Mutating a minibinder against ketosteroid isomerase

The target was ketosteroid isomerase from Hyphomicrobiales.

Target sequence: MDLRRRLRDLCDAFNAHDIDLIMTYFAEDCILEMPRGQHPWGSRFEGKTKVREALASRFQGLPDVAYNNAEHFVDEASGTGISRWFLMGTSVNGTKTEVQGCDLYTFRNGKVIRKDSYWKIVE

Starting minibinder: SKEVDRLEQLAEKASQDPEISSREAVQIIQGINKALVREGIAPDANSEEGKERRKRLKKALAKARKVLRKARAREEEEEERQEQ

Modelled complex:
């Protein structure tokens, strides 16, 4: 199994905002943790349905969001990986976001069971 | 506008290109998404002309997404053959 290629392809799906394609990479019992929220872990979404809704909300809030210059690092034996990128996007009101971040991935049988996102803090 | 015309033409040419890569399709999609944001915050966004430009971009976006799906399917078949 080539997890690095899978992460590259998943990043392309995110950059296309193709939610149907994105969700084919996720297991039914997947977990998404976003970088912001009311808890030390940010915001957590459990199961394909909630994860789909959360990701769709990201694309609605930043309709041109792009994950640029992505780098992918994997450990095939443990089924883990990291995608590191530079996020750029413009909200519907014109506010721009530019931030470096990364996603920590856990795979099971080639499917994502956890995507844990982190952003740098821009002050 | 010239940019909306260009993006429509890119999506159309991509739909007719049997060898287009998934990466090329993503680049077209990203360009259309950027244009949609610009049109949404443009001074004439609520005019009939602005609404029509966004409709054209949304059609081009749907076409480009279909192109991506086809390119991905083709590339996955090629990768499977190479793994045999």
């Amino acid at each position: 199994m080539d997890l690095r290629r899978r992460l590259r392809d998943l990043c392309d799906a995110f950059n296309a905002h193709d939610i149907d394609l994105i969700m084919t990479y996720f297991a039914e019992d997947c977990i998404l943790e976003m970088p912001r929220g009311q808890h030390p872990w940010g915001s957590r979404f459990e199961g394909k349905t909630k994860v789909r809704e959360a990701l769709a909300s990201r694309f609605q809030g930043l309709p041109d969001v792009a994950y640029n210059n992505a780098e992918h690092f994997v450990d095939e034996a443990s089924g883990t990986g990291i995608s590191r990128w530079f996020l750029m996007g413009t909200s519907v009101n014109g506010t721009k976001t530019e931030v470096q971040g990364c996603d920590l991935y856990t795979f099971r049988n080639g499917k994502v069971i956890r995507k844990d996102s982190y952003w740098k803090i821009v002050e | 506008s010239k940019e909306v015309d260009r993006l429509e033409q890119l999506a159309e040419k991509a739909s007719q290109d049997p060898e287009i890569s998934s990466r090329e399709a993503v680049q077209i999609i990203q360009g259309i998404n950027k244009a949609l944001v610009r049109e949404g915050i443009a001074p004439d966004a609520n005019s009939e002309e602005g609404k029509e430009r966004r409709k054209r971009l949304k059609k081009a976006l749907a076409k480009a997404r279909k192109v991506l799906r086809k390119a991905r399917a083709r590339e996955e078949e090629e990768e499977e053959r190479q793994e045999q």

Every structure and binding outcome described here came from computation, not from experiment.

1. With the starting design as the baseline, the first variant carried I29V and N33F in the binder's helix 2. I29 had rested against target A16, and N33 against target D64. The modelled interaction got weaker, and the baseline stayed. V29 still met A16 and F33 reached target A16, H17 and D64, but binder V26 lost its contact with target N15. The phenyl ring or the shorter valine may have shifted how the helix sat.

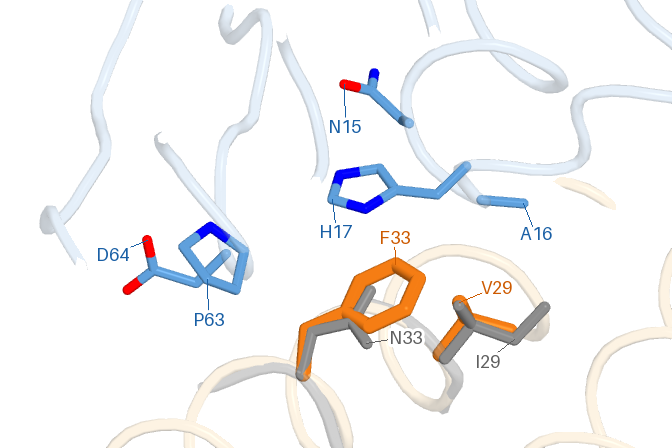
N33F and I29V near target N15, A16, H17, P63 and D64, with old side chains gray, new ones orange and target residues blue. Dashes in these pictures mark polar contacts in a single prediction; the text goes by what most predictions agree on, which may be fewer bonds.

2. The mutations K34E in helix 2 and E83L in helix 3 changed two peripheral residues: K34 had only grazed target D64, and E83 target R5. The result was a weaker modelled interaction, so neither was kept. E34 still grazed D64, while L83 made no lasting contact. Replacing a positive charge with a negative one beside an aspartate was a plausible cost.

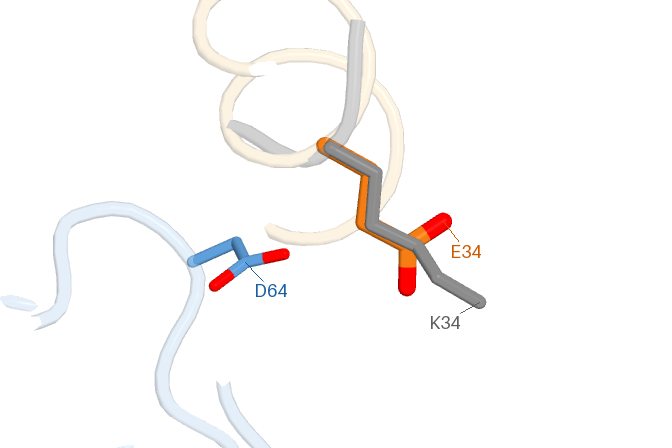
K34E beside target D64.

3. This variant combined L68G and E83D, both in helix 3. L68 had lightly brushed target A16 and L21, and E83 target R5. The modelled interaction became much weaker, and the pair was dropped. The binder could not be placed reliably, leaving no new contacts to inspect. Glycine tends to destabilize helices, so L68G may have cost more than the leucine's light contacts suggested.

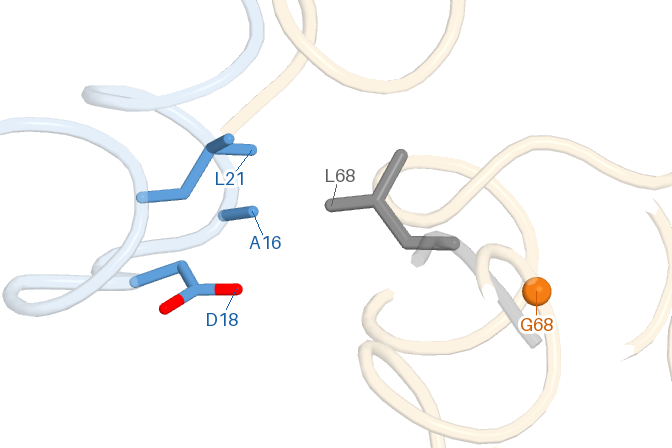
L68G overlaid on the baseline pose, with target A16, D18 and L21.

4. V26H and R72H put a histidine into helices 2 and 3, respectively. V26 had lain against target D12 and N15, while R72 had leaned on target D9 and formed a salt bridge with it. A much weaker modelled interaction followed, leaving the baseline unchanged. No dependable binding arrangement emerged. A ring may have crowded the valine's site, and a mostly neutral histidine would have been a poor substitute in the salt bridge.

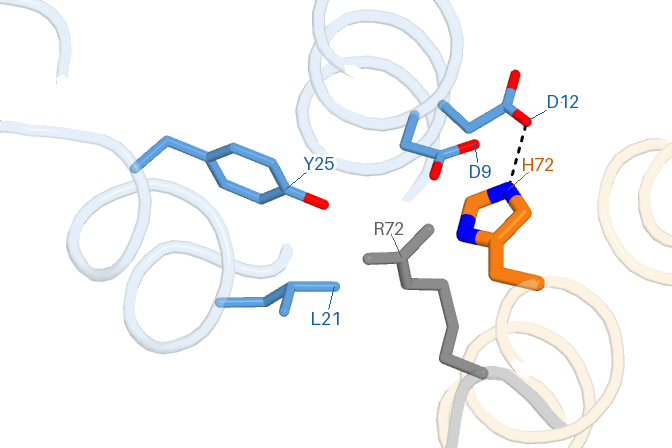
R72H with target D9, D12, L21 and Y25.

5. N33H and K34R altered neighbours in helix 2. N33 had pressed against target D64, which K34 only just reached. The modelled interaction got stronger, and this variant became the baseline. H33 contacted target A16, H17 and D64, whereas R34 remained marginal and binder R69 lost its contact with target L21. Histidine's broader contact was the likelier source of the gain, although the mutations were not separated. Phenylalanine had reached the same residues in variant 1, so histidine's smaller, polar ring may have suited this partly polar patch better.

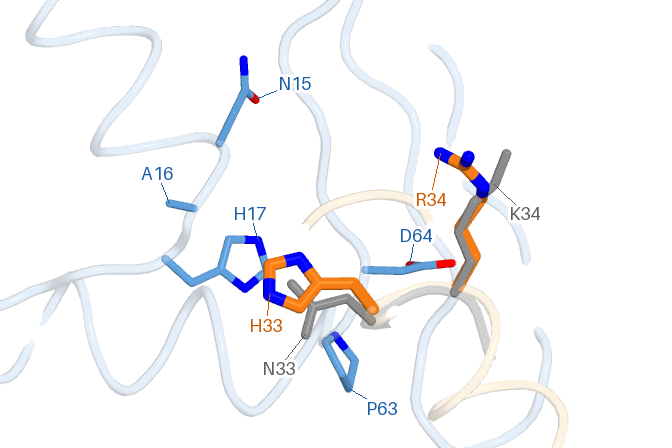
N33H and K34R with target N15, A16, H17, P63 and D64.

6. R65D and R72I replaced two arginines in helix 3. R65 had hydrogen-bonded to the backbone of target A16, and R72 had formed a salt bridge with target D9 while lying near target R8. Together they made the modelled interaction much weaker and were discarded. The binder's position was too uncertain to assign contacts. An aspartate side chain could not have donated arginine's hydrogen bond and may have been repelled by this acidic surface, but the isoleucine's share of the loss was unknown.

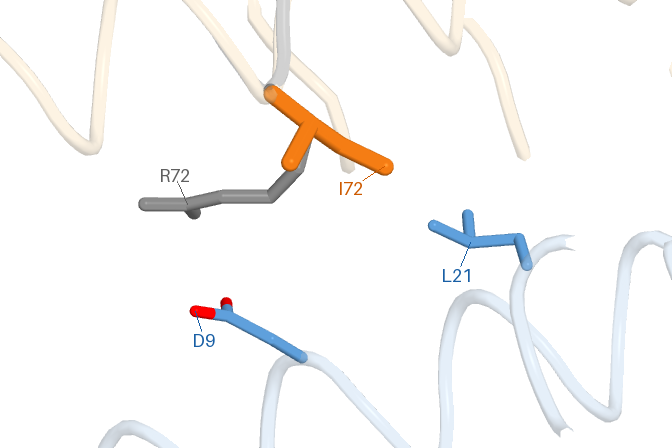
R72I overlaid on the baseline pose, with target D9 and L21.

7. H33S in helix 2 was paired with E79Q in helix 3. H33 had spanned target A16, H17 and D64, and E79 had formed salt bridges with target R5 and R8, close to target D9. The modelled interaction weakened greatly, and the baseline stood. No trustworthy complex was predicted. Serine was probably too short to cover the histidine's patch, and glutamine lacked the charge to pair with the arginines.

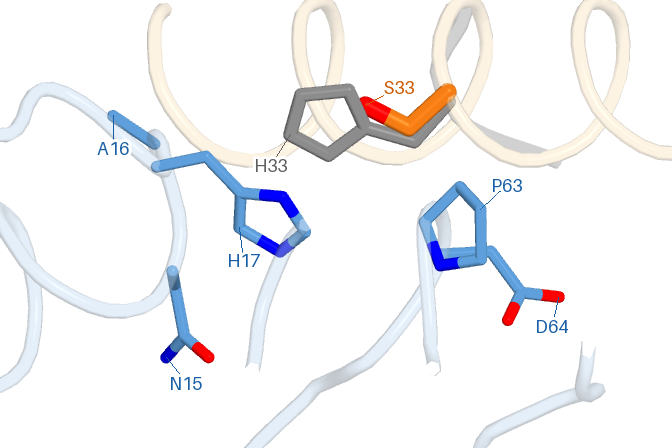
H33S with target N15, A16, H17, P63 and D64.

8. Q9R in the binder's helix 1 came with E52A in helix 3. Neither original residue had made sustained contact with the target. The modelled interaction was essentially unchanged, and the baseline was retained. The replacements made no sustained contact either, which probably explained why altering the charge there mattered so little.

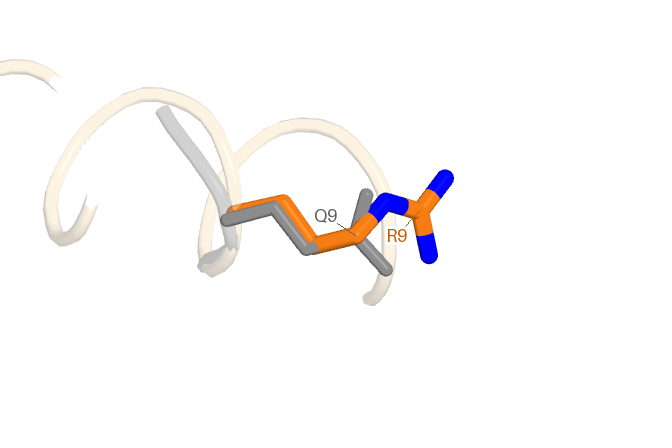
Q9R on the binder, with no target residue near enough to draw.

9. H33N and V37N placed two asparagines in helix 2. H33 had touched target A16, H17 and D64, and V37 had sat against target P63, D64 and T90. The modelled interaction came out much weaker, and both were set aside. N33 only skimmed its surroundings, although N37 kept P63 and D64 and made hydrogen bonds to D64 and the backbone of T90. Those bonds apparently did not make up for what was lost, perhaps because polar groups must give up bonds to water to form them.

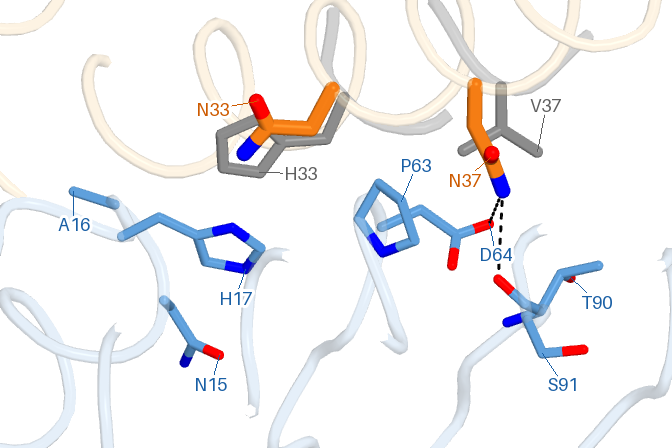
V37N and H33N with target N15, A16, H17, P63, D64, T90 and S91.

10. K58E and R72L both lay in helix 3. K58 had no regular partner on the target, while R72 had paired with target D9 near the like charge of target R8. The modelled interaction got much stronger, and both mutations joined the baseline. L72 settled against target D9 and D12. Binder S22 gained a hydrogen bond to D12, binder L68 came against D12, and binder R65 met target D18. Binder Q30 and V37 lost target N15 and T90, respectively. Leucine may have allowed closer seating while removing repulsion from R8, though a contribution from K58E could not be excluded. Histidine and isoleucine had also removed that charge, but with different shapes and alongside potentially damaging mutations.

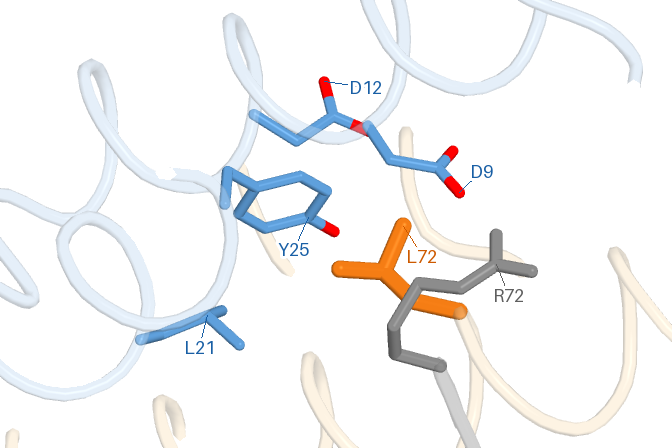
R72L with target D9, D12, L21 and Y25.

11. H33R and L68E introduced charges in helices 2 and 3. H33 had covered target A16, H17 and D64, and L68 had rested on target D12. This left the modelled interaction much weaker, and neither was adopted. The prediction did not settle on a reliable placement. Glutamate beside D12 would probably have been repelled, and the long arginine may have fitted the histidine's site poorly.

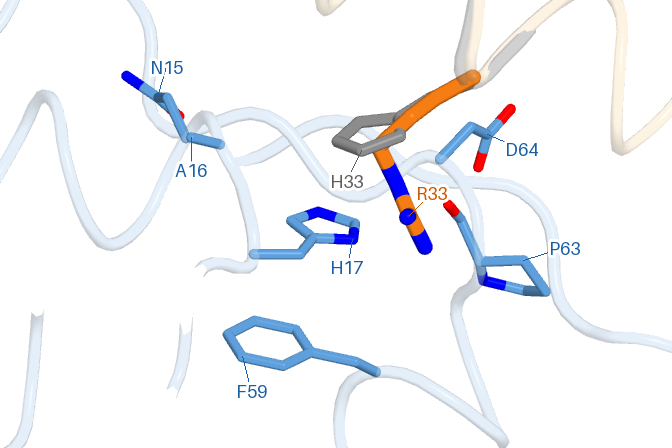
H33R overlaid on the baseline pose, with target N15, A16, H17, F59, P63 and D64.

12. In helix 2, H33N was combined with V37K. H33 had lain across target A16, H17 and D64, and V37 against target P63 and D64. The modelled interaction got weaker, so the baseline held. K37 kept the valine's partners and added target T90, but N33 made only glancing contacts. Binder L68 moved from target D12 to target L21, and binder L72 also left D12. Losing the ring was a likely cost, and the shifts suggested that changes in helix 2 could unsettle helix 3.

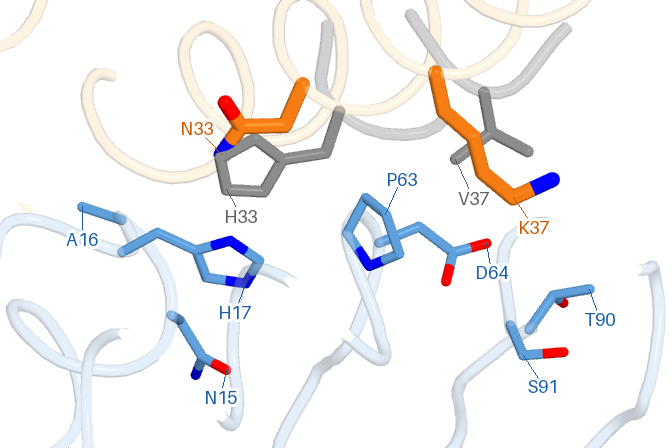
H33N and V37K with target N15, A16, H17, P63, D64, T90 and S91.

13. This variant carried H33D in helix 2 and E76D in helix 3. H33 had contacted target A16, H17 and D64, while E76 had sat near the like charge of target D9. The modelled interaction was much weaker, and the variant was not kept. D76 gained a salt bridge with target R5 but stayed near D9, and D33 merely brushed target N15, A16, H17 and P63. A short, negative side chain near D64 probably cost more than the new salt bridge supplied.

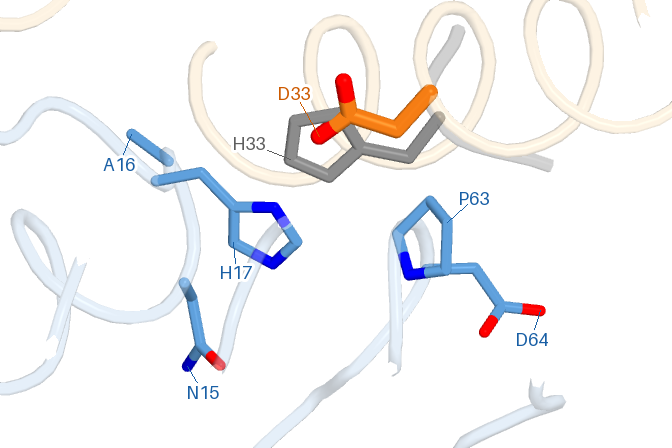
H33D with target N15, A16, H17, P63 and D64.

14. I29Q in helix 2 accompanied E83N at the end of helix 3. I29 had rested on target A16, and E83 had lain near target D2, another acid. The pair weakened the modelled interaction greatly and was dropped. With no credible placement of the binder, the cause was uncertain, but polar glutamine was probably a worse partner than isoleucine for alanine's methyl group.

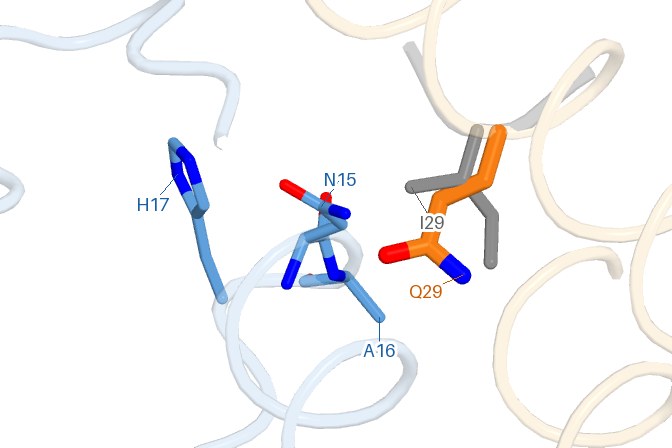
I29Q overlaid on the baseline pose, with target N15, A16 and H17.

15. V26N and V37W replaced two valines in helix 2. V26 had touched target D12 and N15, and V37 target P63 and D64. The outcome was a much weaker modelled interaction, and the baseline remained. The complex was too uncertain to read contacts from. Tryptophan may have been too bulky, or asparagine may have lost the valine's close nonpolar fit.

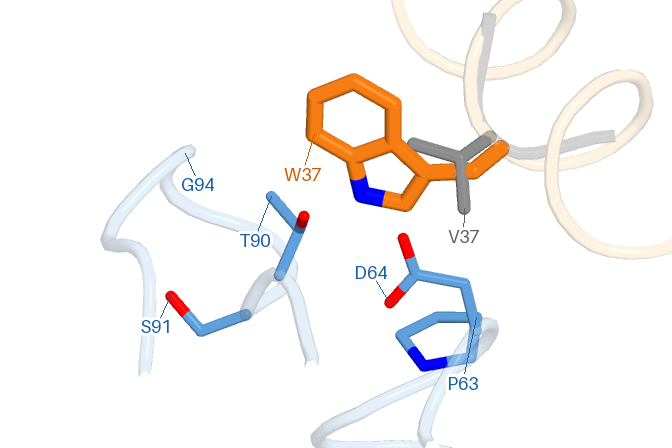
V37W overlaid on the baseline pose, with target P63, D64, T90, S91 and G94.

16. S22K and V26G changed the early part of helix 2. S22 had hydrogen-bonded to target D12, and V26 had sat against target D12 and N15. The modelled interaction became weaker, and neither was carried forward. K22 formed salt bridges with target D9 and D12 but approached the positive target R8. G26 made no lasting contact, and binder L68 lost D12. The missing packing and glycine's flexibility probably outweighed the new charge pairs.

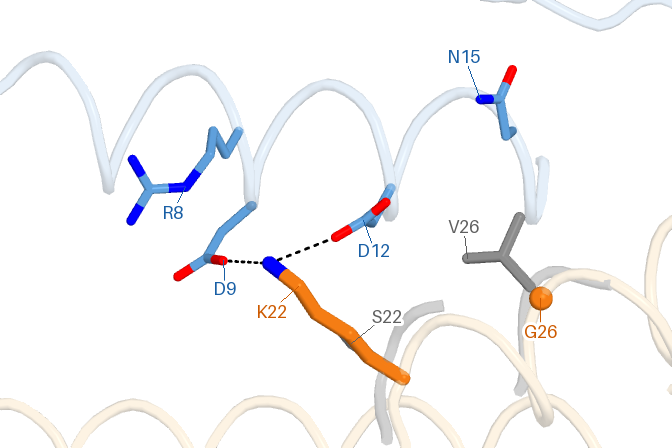
S22K and V26G with target R8, D9, D12 and N15.

17. H33R and R34K were made together in helix 2. H33 had rested on target A16, H17 and D64, and R34 had grazed D64. The modelled interaction got much weaker, leaving the baseline in place. R33 touched and hydrogen-bonded to H17 and bonded to the backbone of target P63, but no longer covered A16 or D64. K34 had no stable contact, binder V37 lost D64, and binder L68 and L72 lost target D12. Accommodating the long arginine may have displaced both helices.

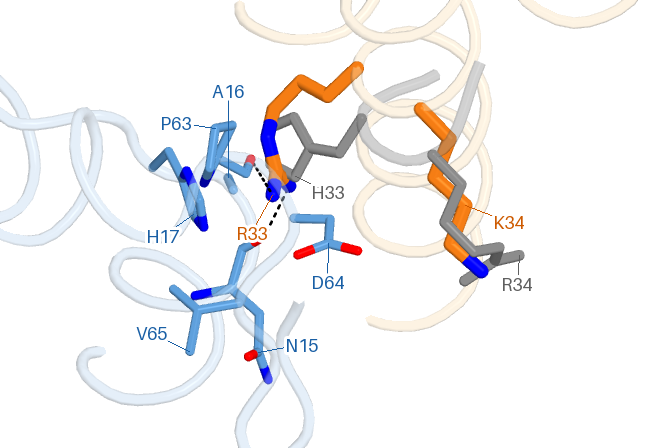
H33R and R34K with target N15, A16, H17, P63, D64 and V65.

The best design overall was variant 10, carrying N33H, K34R, K58E and R72L. Its interface was predicted with confidence, and its modelled interaction was much stronger than the starting design's.

Final sequence: SKEVDRLEQLAEKASQDPEISSREAVQIIQGIHRALVREGIAPDANSEEGKERRKRLEKALAKARKVLRKALAREEEEEERQEQ

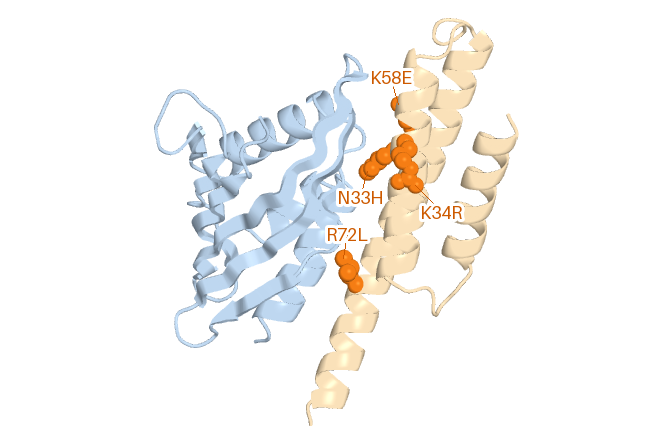
The whole final complex, with the target pale blue, the binder pale orange and side chains that differ from the start as orange spheres.

Against this target, the predictions favored close packing by helices 2 and 3, supported by matched charges. Because mutations always came in pairs, each preference at a single position remained an inference. In helix 2, the favored residues were a small hydrogen-bonding S22 at target D12 and branched nonpolar side chains: V26 at target D12 and N15, I29 at target A16, and V37 at target P63 and D64. Between them, the compact polar ring of H33 spanned target A16, H17 and D64, and every variant that replaced it fared worse.

In helix 3, the predictions favored leucines at 68 and 72, both against target D12 and the latter also against target D9. They retained R65 as a hydrogen-bond donor to the backbone of target A16 and H17, R69 as a positive partner for target D18, and E79 as a negative partner for target R5 and R8. They disfavored variants with glycine in the contacting helices, new acids facing the target's aspartates, or bulky or polar replacements at binder positions 26, 29 and 37. Variants that gained hydrogen bonds or salt bridges while giving up packing at position 26 or 33 were predicted to bind more weakly.